Single-residue swaps in a minibinder against a bacterial EVE domain protein

The target is a bacterial EVE domain-containing protein, and the sequence used here may represent one domain of it. Its binding site consists mainly of loops and helices, which present a mixture of charged, polar and nonpolar side chains.

Target sequence: MATWLFQGSPKDFPAFDDYLRNYAEISWHVRQKRAAEDIYPDDEVYIWRLDGNRPGTGGIVAHGILMTEARVIPDEGKKGWVSHQPGPTVPSVDITLDNVRLTPEEGCLTRAALLQDAVLWNMHVIQSPHLTNYKLTPEEEERIATLWRAAKR

The starting design is a helical minibinder of 90 residues: MIKELFKKYMKESAPGVYAFFERYDPFETLEAFVKRRVPKGKKISKKELKKYLIEYGAQLFSNIENDPDFDPEEDDEYVKEGKKAFKKLR

Backbone model:
């Protein structure tokens, strides 16, 4: 059982927040080959939102469960998808979201706060911010879960 | 603030680095990198801004290139442009 962090940008997907808020079931691209081979149903996932056009808003804004393996499917088969990257050449995974917190007031974990954390300041997404799919270490998973639970509003 | 000083410096001197930073949001990470190395309350000169940007950028792009999940065919234009612009800054 693994926990993942999937990264996306409102700059590439302007409906990013509405997508997370309005759909309990969504799809996400799996762009890293190692991730595509290592994802299993029932793995957990956190959604990392980049700032996009709103500086300082980046961070962890949602939690969910991976429902499928990573596989190539046509765009019309993707959950709640309004295409921002046409074509079915990149594998996707389906996610059931169980918690969406788009603002600090709702209980998101801001990038600024994570940079102050003794465990998380140096995590993979911060050191290599250009990827889409990141596997959390057991220590990172435990620490994020603790912070996520504590930030519940 | 340190972040705003870096934004101004990069826009003027390294627009390709700025484009990468604007795309992938490492401004706050850069600011944290500098704060760990600079005494509290010390002002940072333009020469020091360039120095820290070079030090941070060397670490950042080395991390990207040596990442086990790195795929050079999948590098987007911001990564490629940023690396090129950063080398010119040195």
């Amino acid at each position: 059982m693994a926990t993942w962090l999937f990264q996306g940008s409102p700059k590439d997907f302007p409906a990013f927040d509405d997508y997370l808020r309005n759909y309990a079931e969504i799809s996400w691209h799996v762009r890293q080959k190692r991730a595509a081979e290592d994802i299993y149903p029932d793995d957990e996932v956190y959604i990392w939102r980049l700032d996009g056009n709103r500086p300082g808003t980046g961070g962890i804004v949602a939690h969910g469960i991976l429902m499928t393996e990573a596989r190539v499917i046509p765009d019309e088969g993707k959950k709640g998808w309004v295409s921002h990257q046409p074509g079915p050449t990149v594998p996707s995974v389906d996610i059931t979201l169980d918690n969406v917190r788009l603002t600090p007031e709702e209980g998101c974990l801001t990038r600024a706060a994570l940079l102050q954390d003794a465990v998380l300041w140096n995590m993979h997404v911060i050191q290599s911010p250009h990827l889409t799919n990141y596997k959390l270490t057991p220590e990172e998973e435990e620490r994020i879960a603790t912070l996520w639970r504590a930030a519940k509003r | 603030m340190i972040k705003e000083l870096f934004k101004k410096y990069m826009k003027e001197s390294a627009p390709g680095v700025y484009a990468f930073f604007e795309r992938y949001d490492p401004f706050e990470t850069l600011e944290a990198f500098v704060k760990r190395r600079v005494p509290k309350g010390k002002k940072i000169s333009k020469k020091e801004l360039k120095k820290y940007l070079i030090e941070y950028g060397a670490q950042l792009f080395s991390n990207i290139e040596n990442d086990p999940d790195f795929d050079p065919e999948e590098d987007d234009e911001y990564v490629k442009e940023g690396k090129k612009a950063f080398k010119k800054l040195r």

All structures and effects on binding are computed, and none has been measured in an experiment. Each mutant carries one swap and is compared with the running best, which is initially the starting design.

In the starting model, the binder stretch from Arg23 to Thr29 meets target Asp12, Leu50, Asp51, Arg111, Ile126, Pro129 and His130. Another stretch, from binder Leu60 to Asp69, lies along the target segment from His124 to His130 and reaches target Gln32 and Arg34. Binder Val79, in helix 5, also rests against target His130.

The first mutant, p.Asp25Gly, alters the loop between binder helices 2 and 3. Asp25 lies against target Leu50, Asp51 and Arg111, forms a salt bridge with Arg111, and hydrogen-bonds to the backbone of Asp51 despite their like charges. The variant shows greatly reduced predicted binding to the target. The mutant cannot be placed reliably, so its contacts are unknown. Glycine probably costs the loop both its side-chain interactions and some rigidity. The starting design is retained.

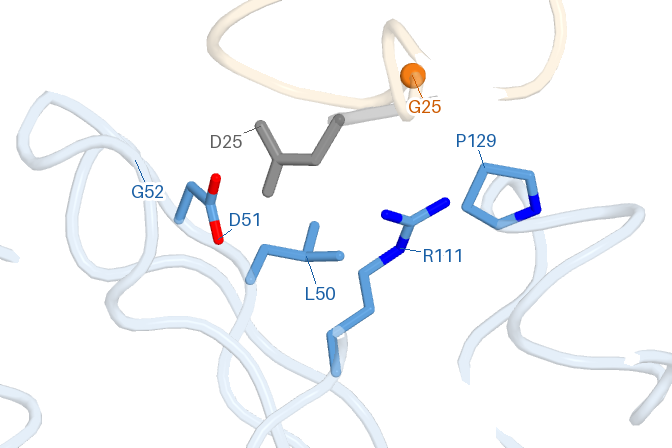
The p.Asp25Gly swap, with the old side chain in gray, the new residue in orange, and target Leu50, Asp51, Gly52, Arg111 and Pro129 in blue. These views use one predicted model apiece and draw its polar contacts as dashes; the description keeps to bonds found in a majority of the models.

The p.Phe27Ile swap replaces an aromatic residue in binder helix 3 that has no consistent contact with the target. This variant probably binds the target better, according to the prediction. Isoleucine makes no consistent contact either, so direct contacts do not explain the gain, although a change in the binder's internal packing might. The swap is carried forward in the running best.

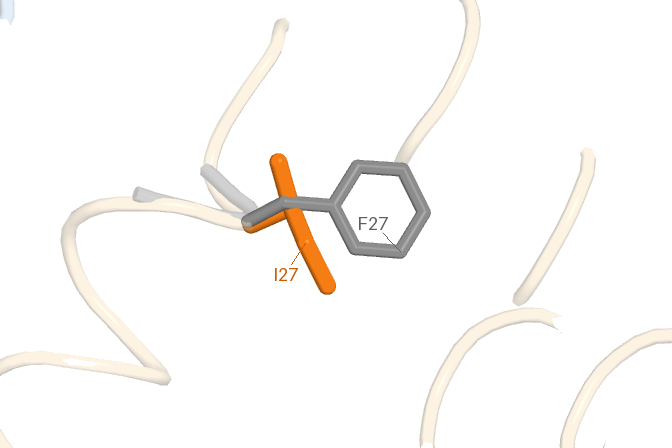
The p.Phe27Ile swap, with no target residue near enough to be drawn.

In p.Arg23Tyr, a neutral aromatic side chain replaces the helix 2 arginine that forms a salt bridge with target Asp12. The predicted affinity is compromised. Tyrosine lies against target Ser9, Lys11 and Asp12 and hydrogen-bonds to Asp12. This broader contact apparently does not make up for the lost charge pairing, and Arg23 stays.

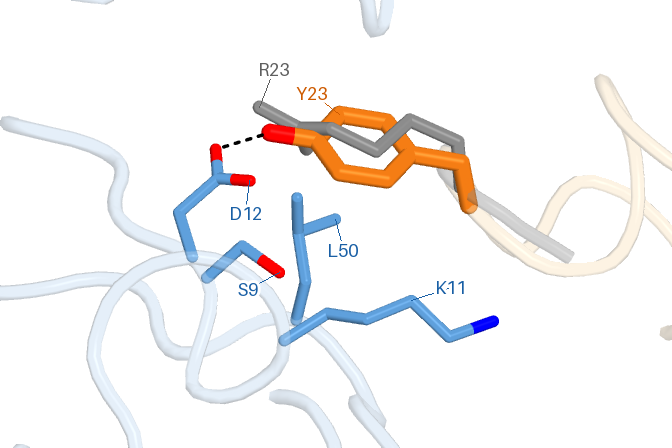
The p.Arg23Tyr swap beside target Ser9, Lys11, Asp12 and Leu50.

The p.Asp25Gly swap is next made in the design carrying Ile27, where Asp25 still touches target Leu50, bonds to the Asp51 backbone and pairs with Arg111. The modeled mutant is likely a far poorer binder than the running best. Again no reliable bound arrangement emerges, which suggests that Ile27 does not relieve the dependence on this loop aspartate. The swap is dropped.

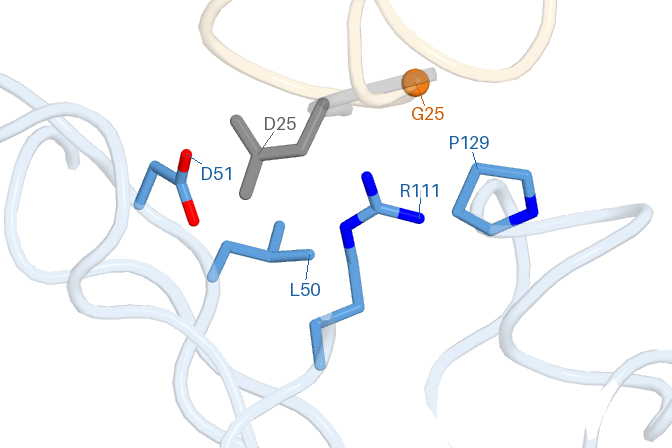
The p.Asp25Gly swap with target Leu50, Asp51, Arg111 and Pro129.

The p.Ile64Leu mutant changes a residue in binder helix 4 that rests against target His130. It shows sharply reduced binding in the prediction. Leucine still touches His130, so no loss of that contact accounts for the result. The two side chains are isomers that branch at different carbons, and the fit may depend on the exact shape of isoleucine, which is kept.

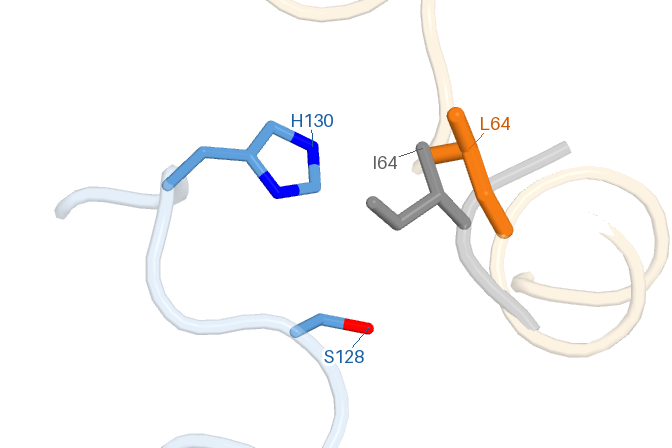
The p.Ile64Leu swap near target Ser128 and His130.

The p.Glu28Lys swap reverses the charge of a helix 3 residue that forms a salt bridge with target Arg111. The variant is expected to bind the target much worse. Its position on the target is too uncertain for contacts to be assigned. The likely cause is that attraction to Arg111 becomes repulsion, at an arginine that binder Asp25 also engages. The running best keeps Glu28.

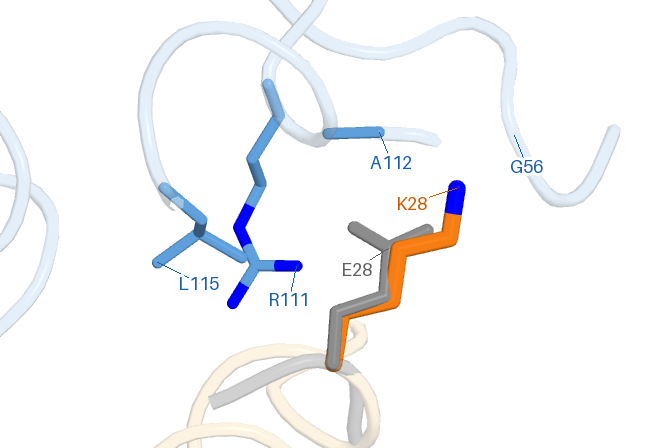
The p.Glu28Lys swap with target Gly56, Arg111, Ala112 and Leu115.

In p.Tyr24Phe, the hydroxyl is removed from a helix 2 tyrosine that, in the running best, lies against target Leu50, Pro129 and His130. The computed affinity is severely compromised. The ring still meets Pro129 and His130 but no longer reaches Leu50. The hydroxyl therefore appears to matter, through its added reach or its polarity, although no hydrogen bond from it to the target is evident. The swap is not kept.

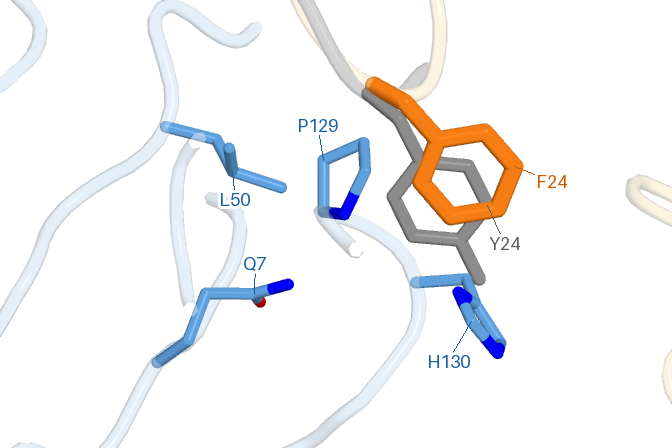
The p.Tyr24Phe swap among target Gln7, Leu50, Pro129 and His130.

The p.Tyr24Asn swap puts a short amide in place of the same tyrosine at target Leu50, Pro129 and His130. By prediction, this mutant is likely a poorer binder than the running best. Asparagine touches Pro129 and hydrogen-bonds to its backbone, while binder Asp75 and Tyr78 come against His130 in place of Val79. The backbone hydrogen bond from binder Glu22 to target Lys11 is lost, as is the salt bridge from binder Arg23 to target Asp12. The new contacts may compensate in part, which would explain a smaller penalty than with phenylalanine. Tyr24 remains.

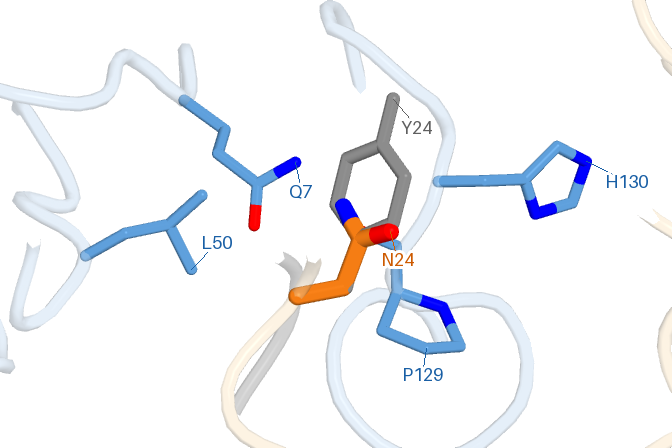
The p.Tyr24Asn swap with target Gln7, Leu50, Pro129 and His130.

The p.Tyr24Ile mutant offers a branched aliphatic side chain to that same patch of the target. It shows greatly reduced predicted binding. Isoleucine keeps only the Pro129 contact. Elsewhere, binder Glu22 loses its backbone bond to target Lys11, binder Asp25 its close packing with target Arg111, and binder Val79 its contact with target His130. Both nonpolar replacements fare worse than asparagine, suggesting that the position benefits from a polar group as well as from the length of tyrosine. The running best is unchanged.

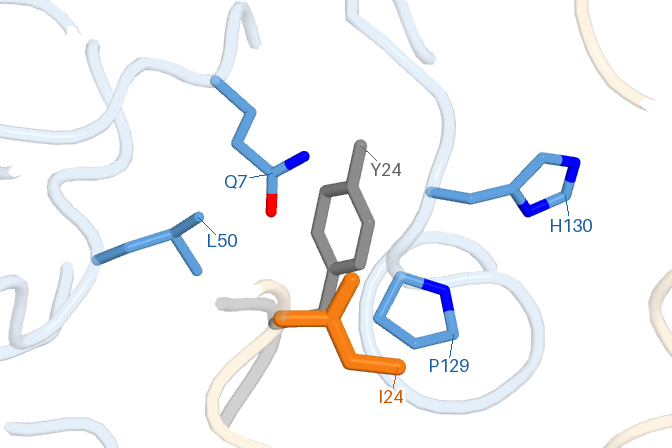
The p.Tyr24Ile swap beside target Gln7, Leu50, Pro129 and His130.

The p.Asp69Gln swap falls in the loop after binder helix 4, where the aspartate touches target Gln32 and forms a salt bridge with target Arg34. In the model, the variant probably binds much worse. Glutamine only grazes target Gln32, Arg34, Ala35, Leu131, Asn133 and Lys135. The backbone of binder Pro68 gains a hydrogen bond to Arg34, while binder Tyr24 loses contact with target Leu50. A longer, neutral amide seems a poor substitute for a carboxylate beside this arginine, and Asp69 is retained.

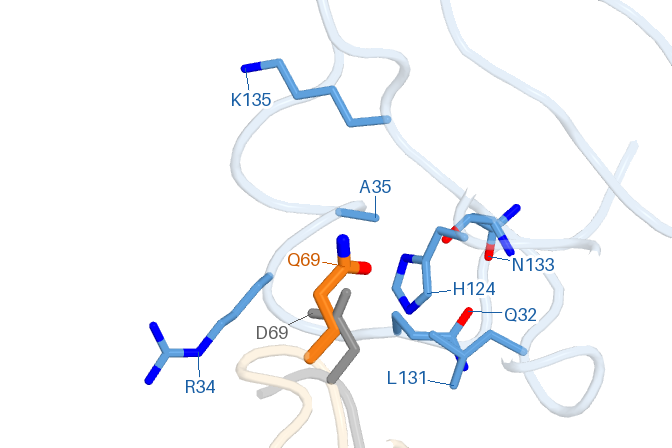
The p.Asp69Gln swap with nearby target residues including Gln32, Arg34, Leu131 and Lys135.

In p.Glu22Ile, the residue replaced is a helix 2 glutamate whose backbone hydrogen-bonds to target Lys11. The predicted affinity is heavily compromised. Isoleucine makes only glancing contact with target Lys11 and Gly52. Because the original bond comes from the main chain, the effect may be indirect, with the beta-branched side chain disturbing the local helix. Removing a negative charge near the lysine could also contribute. Glu22 stays.

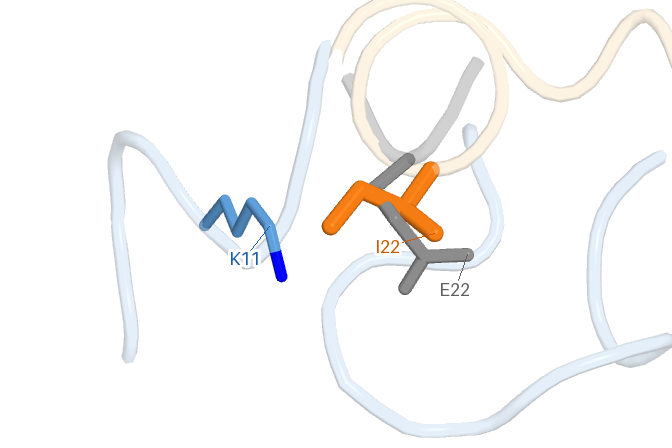
The p.Glu22Ile swap next to target Lys11.

The p.Thr29Ile swap enlarges a small polar residue of binder helix 3 that sits against target Ile126. The mutant is predicted to be a far poorer binder than the running best. Isoleucine keeps that contact and adds target Leu115, so the contacts alone do not explain the loss. The extra bulk may hinder the seating of the helix, or the threonine hydroxyl may help organize the binder locally. The swap is set aside.

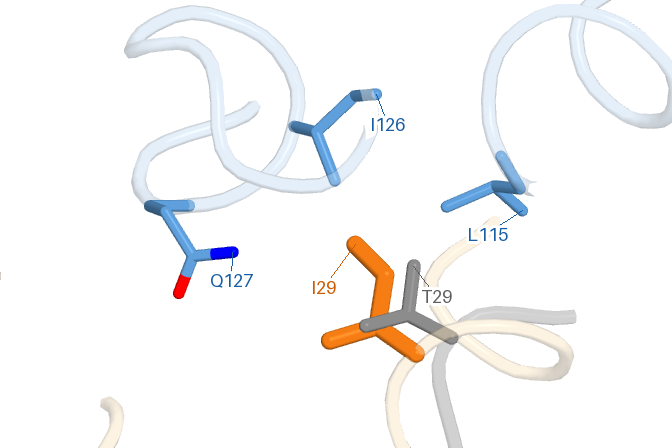
The p.Thr29Ile swap with target Leu115, Ile126 and Gln127.

The p.Asp67Asn mutant neutralizes a binder loop residue that lies against target His124 and hydrogen-bonds to both His124 and Ser128. It shows strongly reduced computed binding. Asparagine still touches His124 but makes neither bond, and the binder shifts on the target. The backbone of binder Phe70 now bonds to target Arg34, and binder Tyr78 meets target His130. The site probably prefers a carboxylate, which accepts hydrogen bonds through both oxygens, to an amide of similar size. Asp67 is kept.

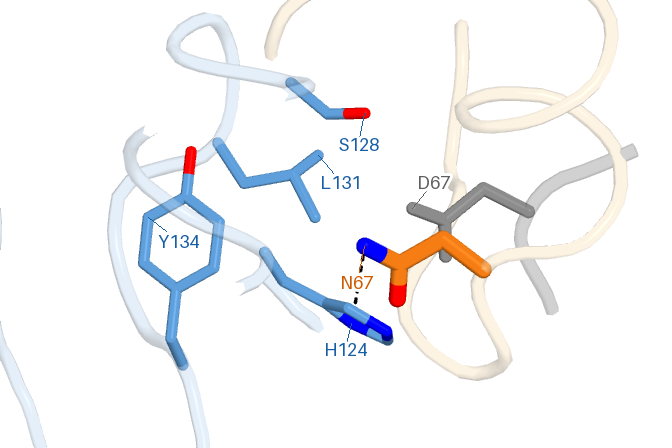
The p.Asp67Asn swap near target His124, Ser128, Leu131 and Tyr134.

The p.Pro26Leu swap replaces a proline at the start of binder helix 3 that has no persistent contact with the target. The prediction is that this variant probably binds better. Leucine rests against target Pro129, which binder Tyr24 also touches. Binder Glu22 loses its backbone hydrogen bond to target Lys11 but engages that lysine through a salt bridge. The gain plausibly comes from added nonpolar contact with the Pro129 ring, though releasing the backbone constraint of the binder's proline may contribute. Leu26 joins Ile27 in the running best.

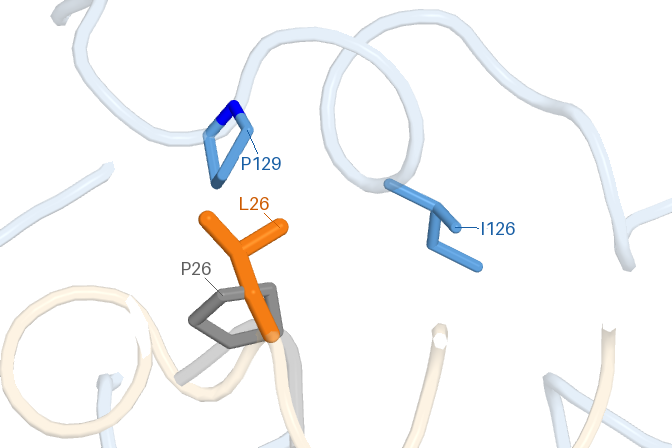
The p.Pro26Leu swap with target Ile126 and Pro129.

The p.Asp25Gly swap is then made alongside Leu26 and Ile27. Here Asp25 touches target Leu50, Asp51 and Arg111 and bonds to the Asp51 backbone, but lacks the salt bridge to Arg111. The predicted affinity is compromised. Glycine only brushes Arg111, and the salt bridge between binder Glu22 and target Lys11 disappears. The penalty is milder than in the earlier backgrounds, perhaps because Leu26 helps hold this region on the target. Asp25 is retained.

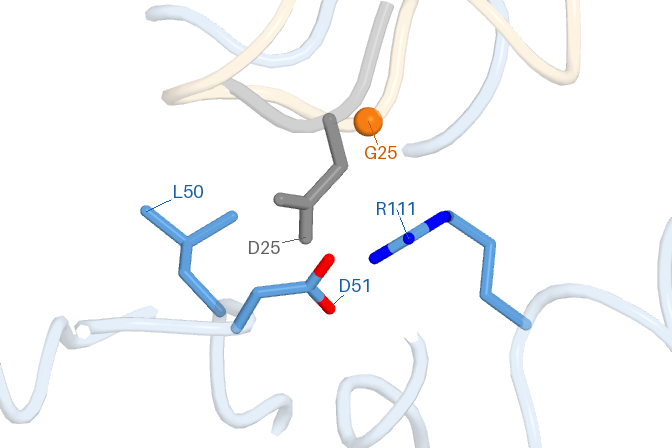
The p.Asp25Gly swap beside target Leu50, Asp51 and Arg111.

The best design overall combines p.Phe27Ile and p.Pro26Leu. It is predicted to bind far better than the starting design, and its interface is modeled with confidence.

Final sequence: MIKELFKKYMKESAPGVYAFFERYDLIETLEAFVKRRVPKGKKISKKELKKYLIEYGAQLFSNIENDPDFDPEEDDEYVKEGKKAFKKLR

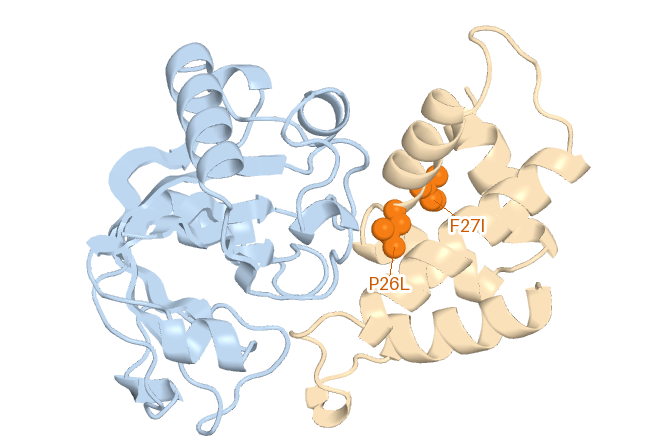
The whole final complex, with the target in pale blue, the binder in pale orange, and the side chains that differ from the start as orange spheres.

The predictions favor a binder that combines a close fit around target Pro129 and His130 with complementary charges nearby. On the binder, that fit involves tyrosine at position 24, leucine at 26 and isoleucine at 64. Isoleucine is also preferred to phenylalanine at 27, without a consistent contact of its own. In the final model, binder Val79 touches target His130, binder Pro68 touches target Arg34 and binder Arg36 touches target Trp121, but no swap tests these positions.

Among the polar positions, the predictions favor binder Glu22 opposite target Lys11, Arg23 opposite target Asp12, Glu28 opposite target Arg111 and Asp69 opposite target Arg34. They also favor aspartate at binder position 25, bonded to the backbone of target Asp51, and at 67, bonded to target His124 and Ser128. They argue against removing or reversing these charges, against glycine at 25, and against phenylalanine, isoleucine or asparagine at 24. They also disfavor leucine at 64 and isoleucine at 29, so on this target neither a conservative swap nor an added contact can be assumed to preserve predicted binding.